The target is the sulfur carrier protein ThiS from Syntrophobacteraceae: MKIRVESFATYRDYTERLPQDKQMDVPDGAVIQDVLAALGVPTDKPIILLVNGRARPAHAPLREGDHLVFFPPLEGG

The starting design is a 79-residue minibinder: SIEALKRQAAYYESALIARAIRNGLSPRVVERVRRMFGIVRRAFEEDDDERWLRQALIVILREAVKDIREAIEEKRAAQ

Modelled complex:
Amino acid sequence: MKIRVESFATYRDYTERLPQDKQMDVPDGAVIQDVLAALGVPTDKPIILLVNGRARPAHAPLREGDHLVFFPPLEGG
Amino acid sequence: SIEALKRQAAYYESALIARAIRNGLSPRVVERVRRMFGIVRRAFEEDDDERWLRQALIVILREAVKDIREAIEEKRAAQ
Repeated sequence: MKIRVESFATYRDYTERLPQDKQMDVPDGAVIQDVLAALGVPTDKPIILLVNGRARPAHAPLREGDHLVFFPPLEGG
Repeated sequence: SIEALKRQAAYYESALIARAIRNGLSPRVVERVRRMFGIVRRAFEEDDDERWLRQALIVILREAVKDIREAIEEKRAAQ
């Protein structure tokens, strides 16, 4: 299935190599964590995950055409 | 309030786009700023947790400001 993936701030580089349309092929039934792992995003750092504008946990499933956005939470100003 | 956050987001987006246009930045920079604030607007429509929405706005604002500043610096360096 295809999803769109964008990231910002300290996570920006992990999506830099994606095509201009930011689409990514993932296995059917993938969860957010599977996508993060495929992009090399570390699992031990705080992260905010949005799917179609809604905050979701890392184990949330993805569907065809979903828009995944991730960035760090604000810490220490 | 969430309504205040929506008004702030609209204000900041307009101000940053005006700055990009005034500095002659490429249409791609303007489009990126619009997409970034579009992400926040969609979040305002889909979620009612003010804590997360405020955090999302602040992160996106900081990133958009950084992108515009870097684009201005790159334009100056190319002259």

The site spans the target's strands and neighbouring loops. Target Phe8, Ile48, Val69, Phe71 and Leu74 offer nonpolar surface, while target Glu6, Arg12 and Arg54 supply charges. The binder meets them with its second and third helices. Every structure and outcome here is computed, and none has been tested by experiment. Each round makes replacements in the reference, the best design so far.

## Round 1

Do Ile58 to Phe and Val59 to Ser give the target a stronger predicted partner than the reference?

Prediction: No, a weaker one. In the reference, both third-helix residues rest against target Leu74, and binder Val59 also meets target Phe71. The variant cannot be placed reliably. A polar serine may suit this greasy patch poorly, or phenylalanine may crowd it.

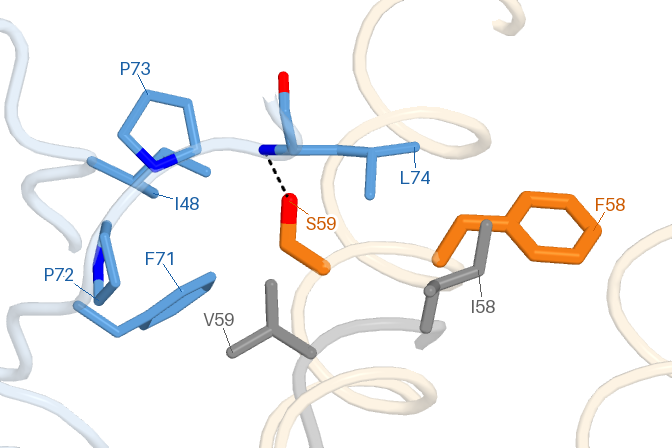
Ile58 to Phe and Val59 to Ser, with old side chains gray, new ones orange, and target residues, including Phe71 and Leu74, blue. These views use one predicted model apiece and draw its polar contacts as dashes; the text counts only contacts that most of the models share.

## Round 2

Do Glu46 to His and Trp52 to Phe help or harm modelled binding?

Prediction: They help, and both are kept. On the second helix, His46 retains glutamate's contacts with target Gly53 and Arg54 and adds a hydrogen bond to that arginine. On the third, Phe52 reaches target Leu50 as well as Ile48, perhaps because a smaller ring settles more easily. Binder Ala43 eases off target Gly53. Neither replacement can claim the gain alone.

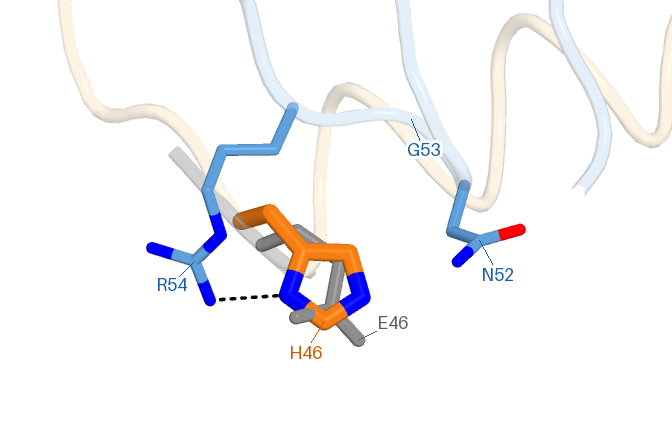
Glu46 to His beside target Asn52, Gly53 and Arg54.

## Round 3

What binding outcome is expected from Arg35 to Ser and Gln55 to Thr?

Prediction: Likely impaired relative to the reference. Binder Arg35 forms a salt bridge with target Glu6, while binder Gln55 lies against target Ile48, Pro73 and Leu74 and hydrogen-bonds to the Leu74 backbone. Threonine may be too short to do likewise, but the variant's pose is too uncertain to tell.

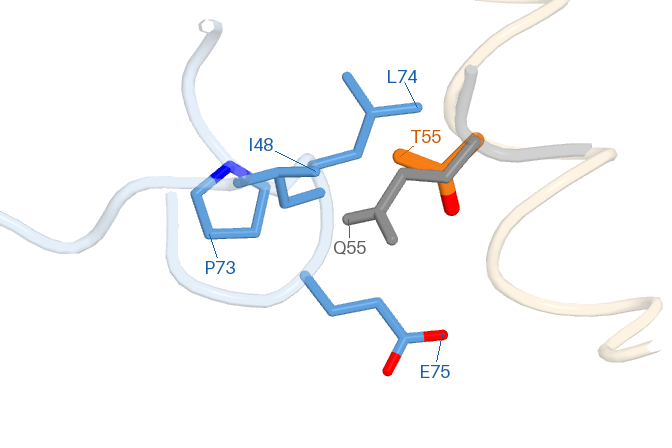
Gln55 to Thr, laid onto the reference's pose, near target Ile48, Pro73 and Leu74.

## Round 4

Is predicted binding gained or reduced with Arg32 to Tyr and Glu63 to Thr?

Prediction: Reduced. Binder position 32 only grazes the target either way. Glu63, on the third helix, contacts target Phe8 and Ala9, hydrogen-bonds to the Ala9 backbone and pairs with target Arg12. Short, neutral threonine gives up those bonds, a plausible cause, although binder His46 also loses its hydrogen bond.

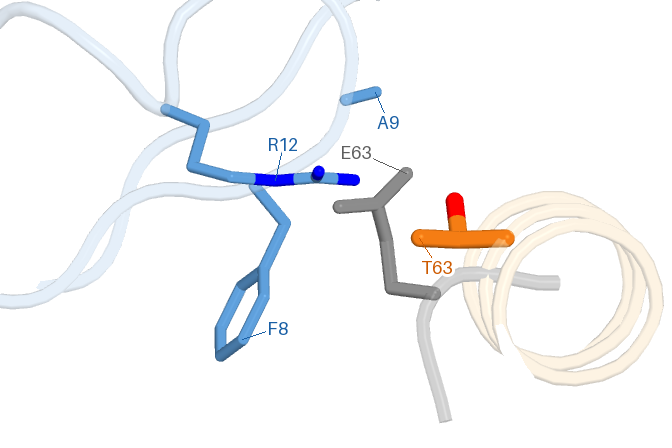
Glu63 to Thr beside target Phe8, Ala9 and Arg12.

## Round 5

Could Ile39 to Thr give the target a stronger predicted partner?

Prediction: No, a weaker one. From the second helix, Ile39 spans target Phe8, His67 and Val69, whereas threonine reaches only Val69. Binder His46 also loses its hydrogen bond, and binder Glu63 its packing against target Phe8. This spot apparently needs more nonpolar bulk than threonine offers.

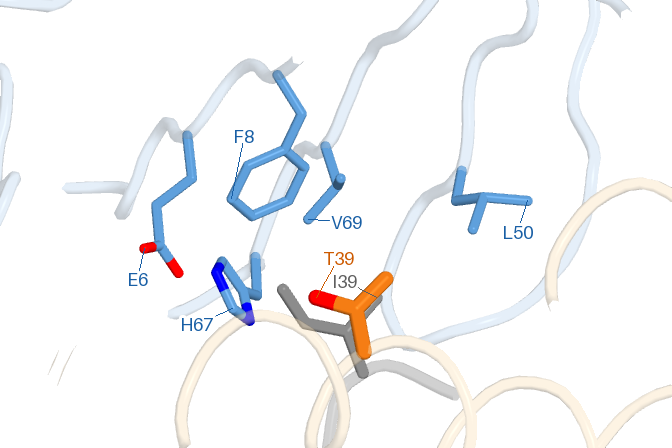
Ile39 to Thr among target Phe8, His67 and Val69.

## Round 6

Does Glu63 to Asp help or harm computed binding?

Prediction: Neither, really, so the reference stays. Although one carbon shorter, aspartate still contacts target Phe8, bonds to the target Ala9 backbone and pairs with target Arg12. Only the packing against Ala9 goes, suggesting that either acid can do the job here.

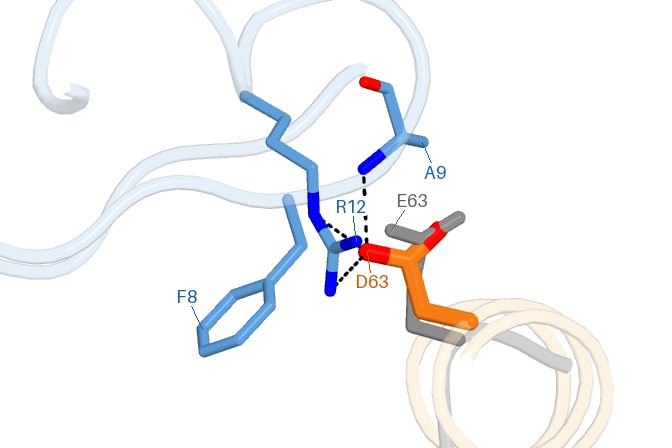
Glu63 to Asp beside target Phe8, Ala9 and Arg12.

## Round 7

How is binding expected to fare with His46 to Glu and Glu63 to Asp together?

Prediction: Likely improved, and both enter the reference. Binder Glu46 stays against target Gly53 and Arg54 without histidine's hydrogen bond, Asp63 behaves as in round 6, and binder Ala56 now meets target Phe71. Since Asp63 alone is neutral, restoring Glu46 appears to matter in this pairing, perhaps because its charge complements target Arg54.

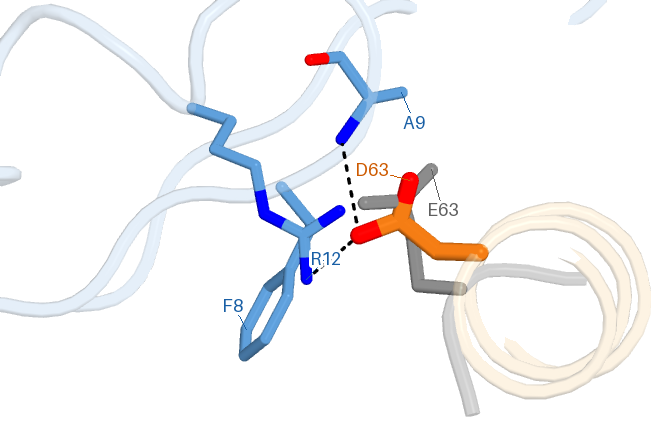
Glu63 to Asp, one of the paired replacements, near target Phe8, Ala9 and Arg12.

## Round 8

Is modelled binding gained or reduced with Phe52 to Trp and Gln55 to Leu?

Prediction: Greatly reduced. Binder Phe52 nestles against target Ile48, Leu50 and Ala55, but the variant finds no dependable pose. Tryptophan adds bulk, and leucine's side chain cannot make glutamine's hydrogen bond to the target Leu74 backbone. Either change could be responsible.

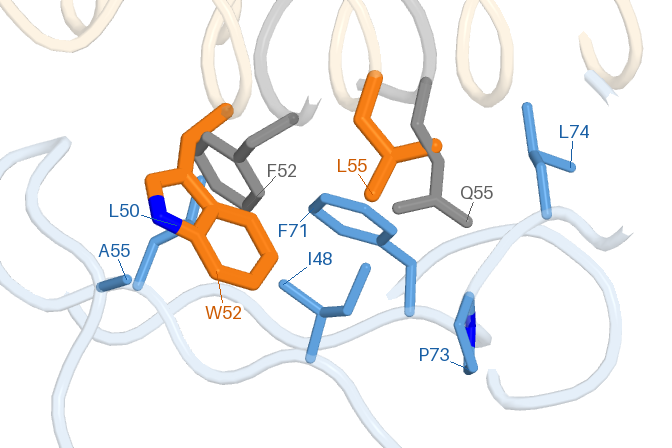
Phe52 to Trp and Gln55 to Leu near target Ile48, Leu50 and Leu74.

## Round 9

Does Ala43 to Lys make a stronger predicted partner than the reference?

Prediction: No, a far weaker one. Ala43, on the second helix, just brushes target Leu50 and Gly53. No trustworthy pose emerges with lysine, so the cause must be inferred: a long, charged side chain probably fits badly so close to the target's surface.

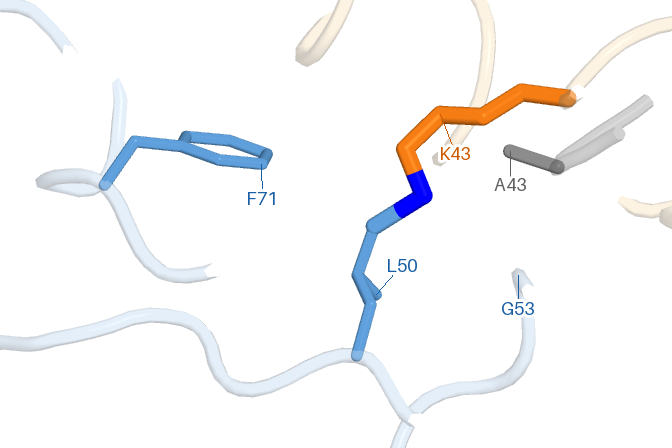
Ala43 to Lys near target Leu50, Gly53 and Phe71.

## Round 10

Plainly put, does Phe52 to Ile help or harm predicted binding?

Prediction: It helps greatly, and is carried forward. Of phenylalanine's contacts with target Ile48, Leu50 and Ala55, isoleucine keeps only Ile48. Meanwhile Asp47, in the binder's loop, gains a hydrogen bond to the target Ala55 backbone. The smaller side chain may let that loop approach, which could outweigh the lost packing.

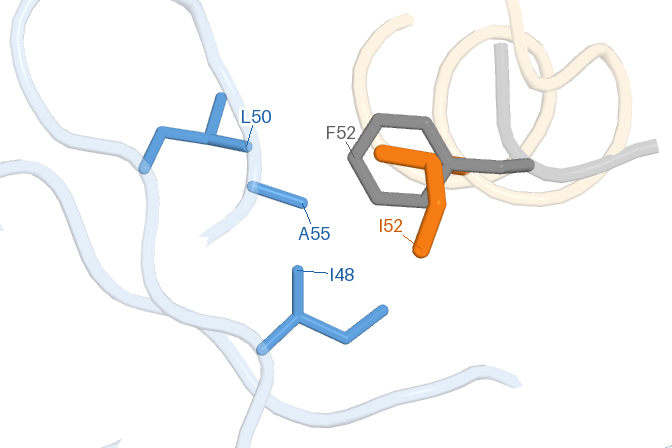
Phe52 to Ile beside target Ile48, Leu50 and Ala55.

## Round 11

What is the expected effect on binding of Arg35 to Tyr and Ala43 to Trp?

Prediction: Likely severely impaired. Binder Tyr35 trades the salt bridge with target Glu6 for a hydrogen bond and packing. Binder Trp43 presses against target Leu50, Asn52, Gly53 and Val69, but its neighbours Ile39, Arg42 and Glu46 lose target Val69, Asn52 and Gly53, respectively. Despite new contacts elsewhere, the large ring may be displacing its own helix, though its effect is not isolated.

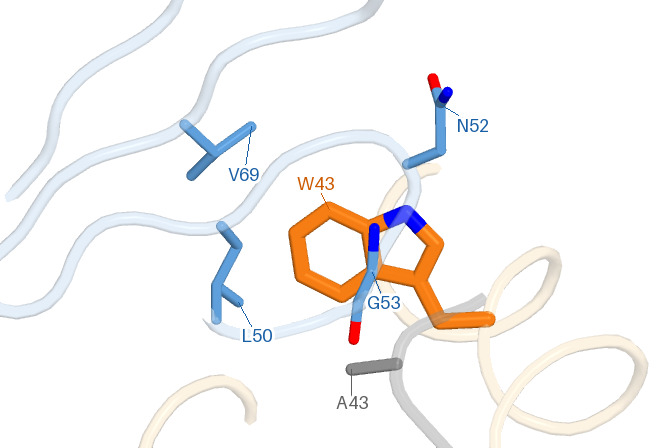
Ala43 to Trp among target Leu50, Asn52, Gly53 and Val69.

## Round 12

Is computed binding gained or reduced with Arg35 to Ser and Ile60 to Met?

Prediction: Neither; it is about unchanged, and the reference stays. Binder Met60 covers target Phe8 as isoleucine does, while Ser35 gives up the salt bridge to target Glu6. Unless the effects cancel, that bridge is dispensable, which casts suspicion on Gln55 to Thr in round 3.

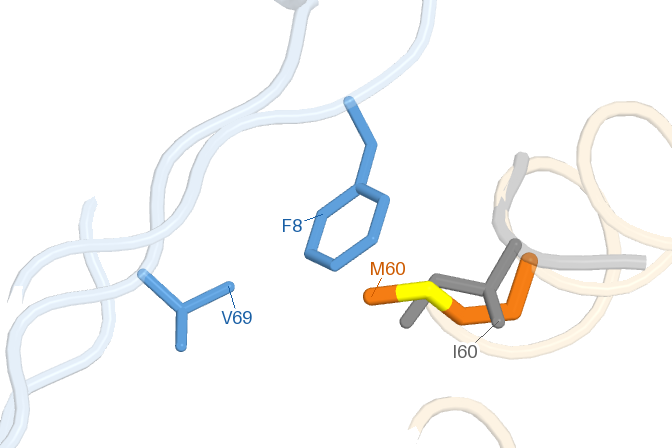
Ile60 to Met near target Phe8 and Val69.

## Round 13

Would Asp63 to Glu give the target a stronger predicted partner?

Prediction: No, a weaker one. Glutamate keeps the interactions with target Phe8, Ala9 and Arg12 and even adds packing against Ala9, so the contacts do not explain the decline. Given the tie in round 6, the preference for aspartate seems to depend on the rest of the binder.

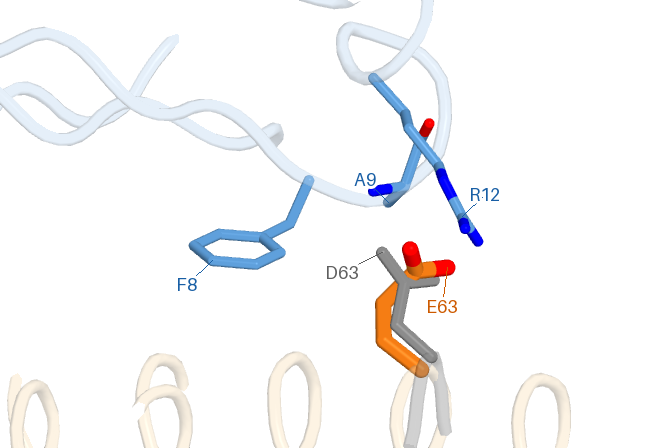
Asp63 to Glu beside target Phe8, Ala9 and Arg12.

## Round 14

Do Asp63 to Tyr and Asp67 to Ala help or harm modelled binding?

Prediction: They harm it badly. Both third-helix aspartates form salt bridges with target Arg12. Tyr63 lies against target Phe8 and Arg12 and hydrogen-bonds to the arginine, while Ala67 makes no lasting contact. Binder Ile52 also leaves target Ile48. Neutral contacts seem a poor substitute for the pair of negative charges.

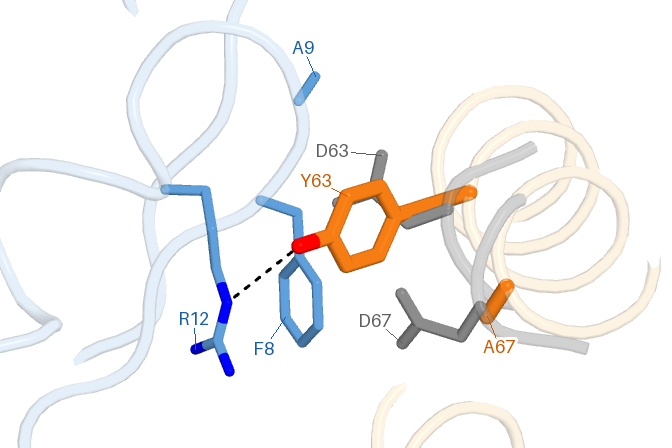
Asp63 to Tyr and Asp67 to Ala near target Phe8, Ala9 and Arg12.

## Round 15

How is binding expected to change with Ala43 to Gly and Glu46 to Tyr?

Prediction: Likely much impaired. Binder Gly43 only skims target Gly53. Binder Tyr46 leans on target Arg54 but lacks Glu46's packing against Gly53 and its backbone hydrogen bond to Arg54. Binder Asp47 loses its hydrogen bond too, and binder Ile52 and Gln55 leave target Ile48. Glycine may loosen the helix, or the lost charge may matter.

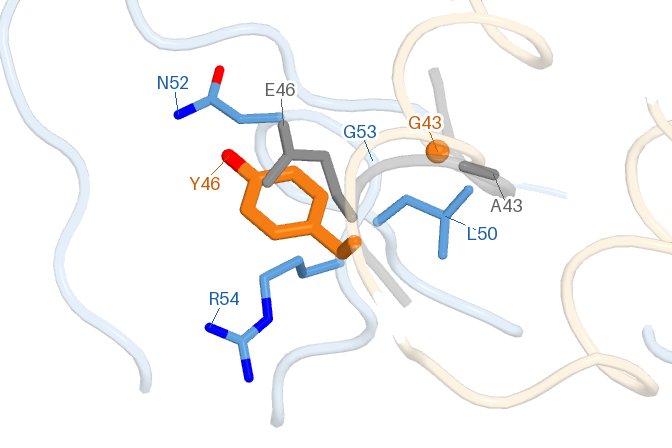
Ala43 to Gly and Glu46 to Tyr near target Leu50, Gly53 and Arg54.

## Round 16

Is predicted binding gained or reduced with Asp47 to Glu?

Prediction: Gained, and Glu47 joins the reference. This loop residue keeps the hydrogen bond to the target Ala55 backbone but stops packing against target Arg54, and binder Ile52 parts from target Ile48. A longer side chain might make the bond more comfortably, but the contacts alone do not explain the gain.

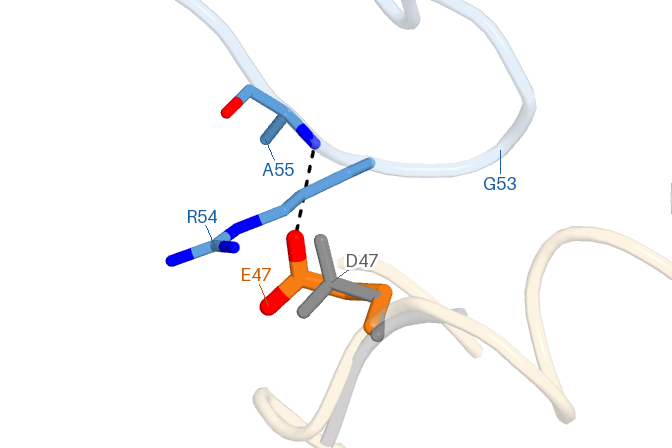
Asp47 to Glu beside target Gly53, Arg54 and Ala55.

## Round 17

Do Gln55 to Asn and Lys66 to Tyr make a stronger predicted partner?

Prediction: No, an equivalent one, so neither is kept. Binder Asn55 retains glutamine's contacts, adding target Phe71 and a hydrogen bond to the target Pro72 backbone. Binder Tyr66 grazes target Arg12, where lysine makes no steady contact. Among other shifts, binder Val59 exchanges target Leu74 for Ala9. The added contacts bring no evident benefit.

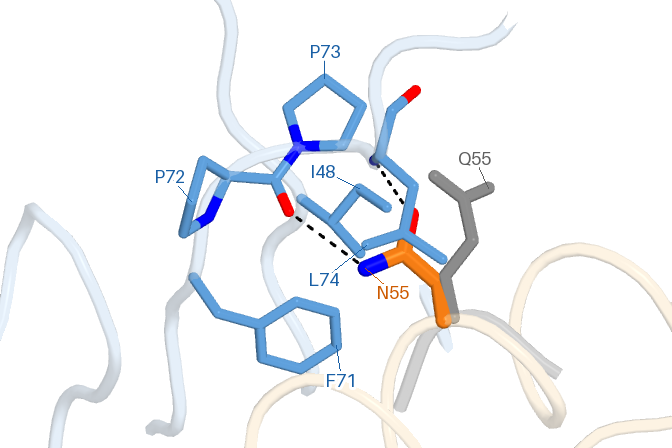
Gln55 to Asn among target Ile48, Phe71, Pro72, Pro73 and Leu74.

## Round 18

Do Arg19 to Leu and Gln55 to Asn help or harm computed binding?

Prediction: Neither, really, and the reference stays. Position 19, on the binder's first helix, has no stable target contact either way. Binder Asn55 again adds target Phe71 and the bond to target Pro72, suggesting that the two amides serve about equally well.

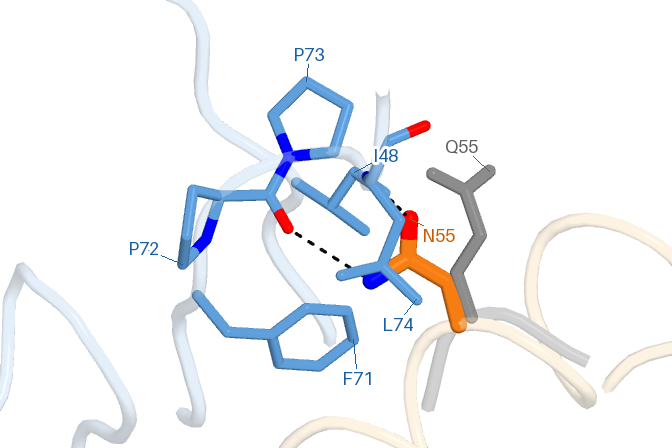
Gln55 to Asn in this variant, near target Phe71, Pro72 and Leu74.

## What the target wants

The best design overall comes from round 16: SIEALKRQAAYYESALIARAIRNGLSPRVVERVRRMFGIVRRAFEEEDDERILRQALIVILRDAVKDIREAIEEKRAAQ

It carries Asp47 to Glu, Trp52 to Ile and Glu63 to Asp. Its predicted binding is far better than the starting design's, and its interface is modelled with confidence.

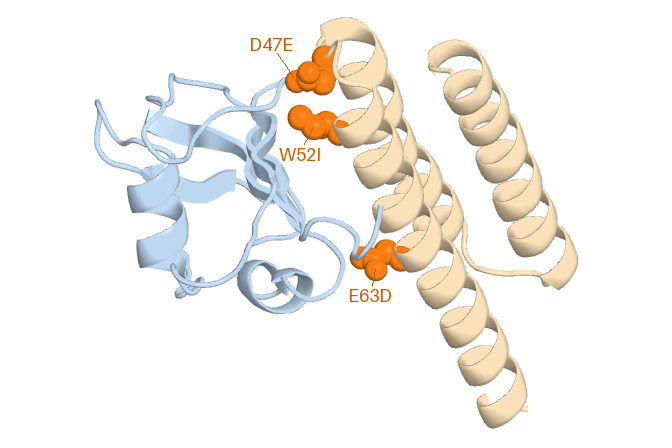
The whole final complex, with the target pale blue, the binder pale orange and the side chains that differ from the start as orange spheres.

The predictions favor a nonpolar centre, with binder Met36, Ile39 and Ile60 around target Phe8, and binder Ala56, Ile58 and Val59 over the patch formed by target Phe71 and Leu74. Methionine appears tolerated at binder position 60. At position 52 they prefer isoleucine to an aromatic ring, even though it touches less.

Around that centre, they favor acids at binder positions 63 and 67 for target Arg12, with aspartate preferred at 63 once Ile52 is present. They also favor binder Glu46 beside target Arg54, binder Glu47 reaching the target Ala55 backbone, and an amide at binder position 55 for the target Leu74 backbone.

They argue against threonine at binder position 39 and lysine at 43, where alanine fares best of those tried. Less certainly, because the replacements come in pairs, they discourage disturbing binder Ile58 and Val59, removing the amide at 55, or neutralising the acids that face target Arg12.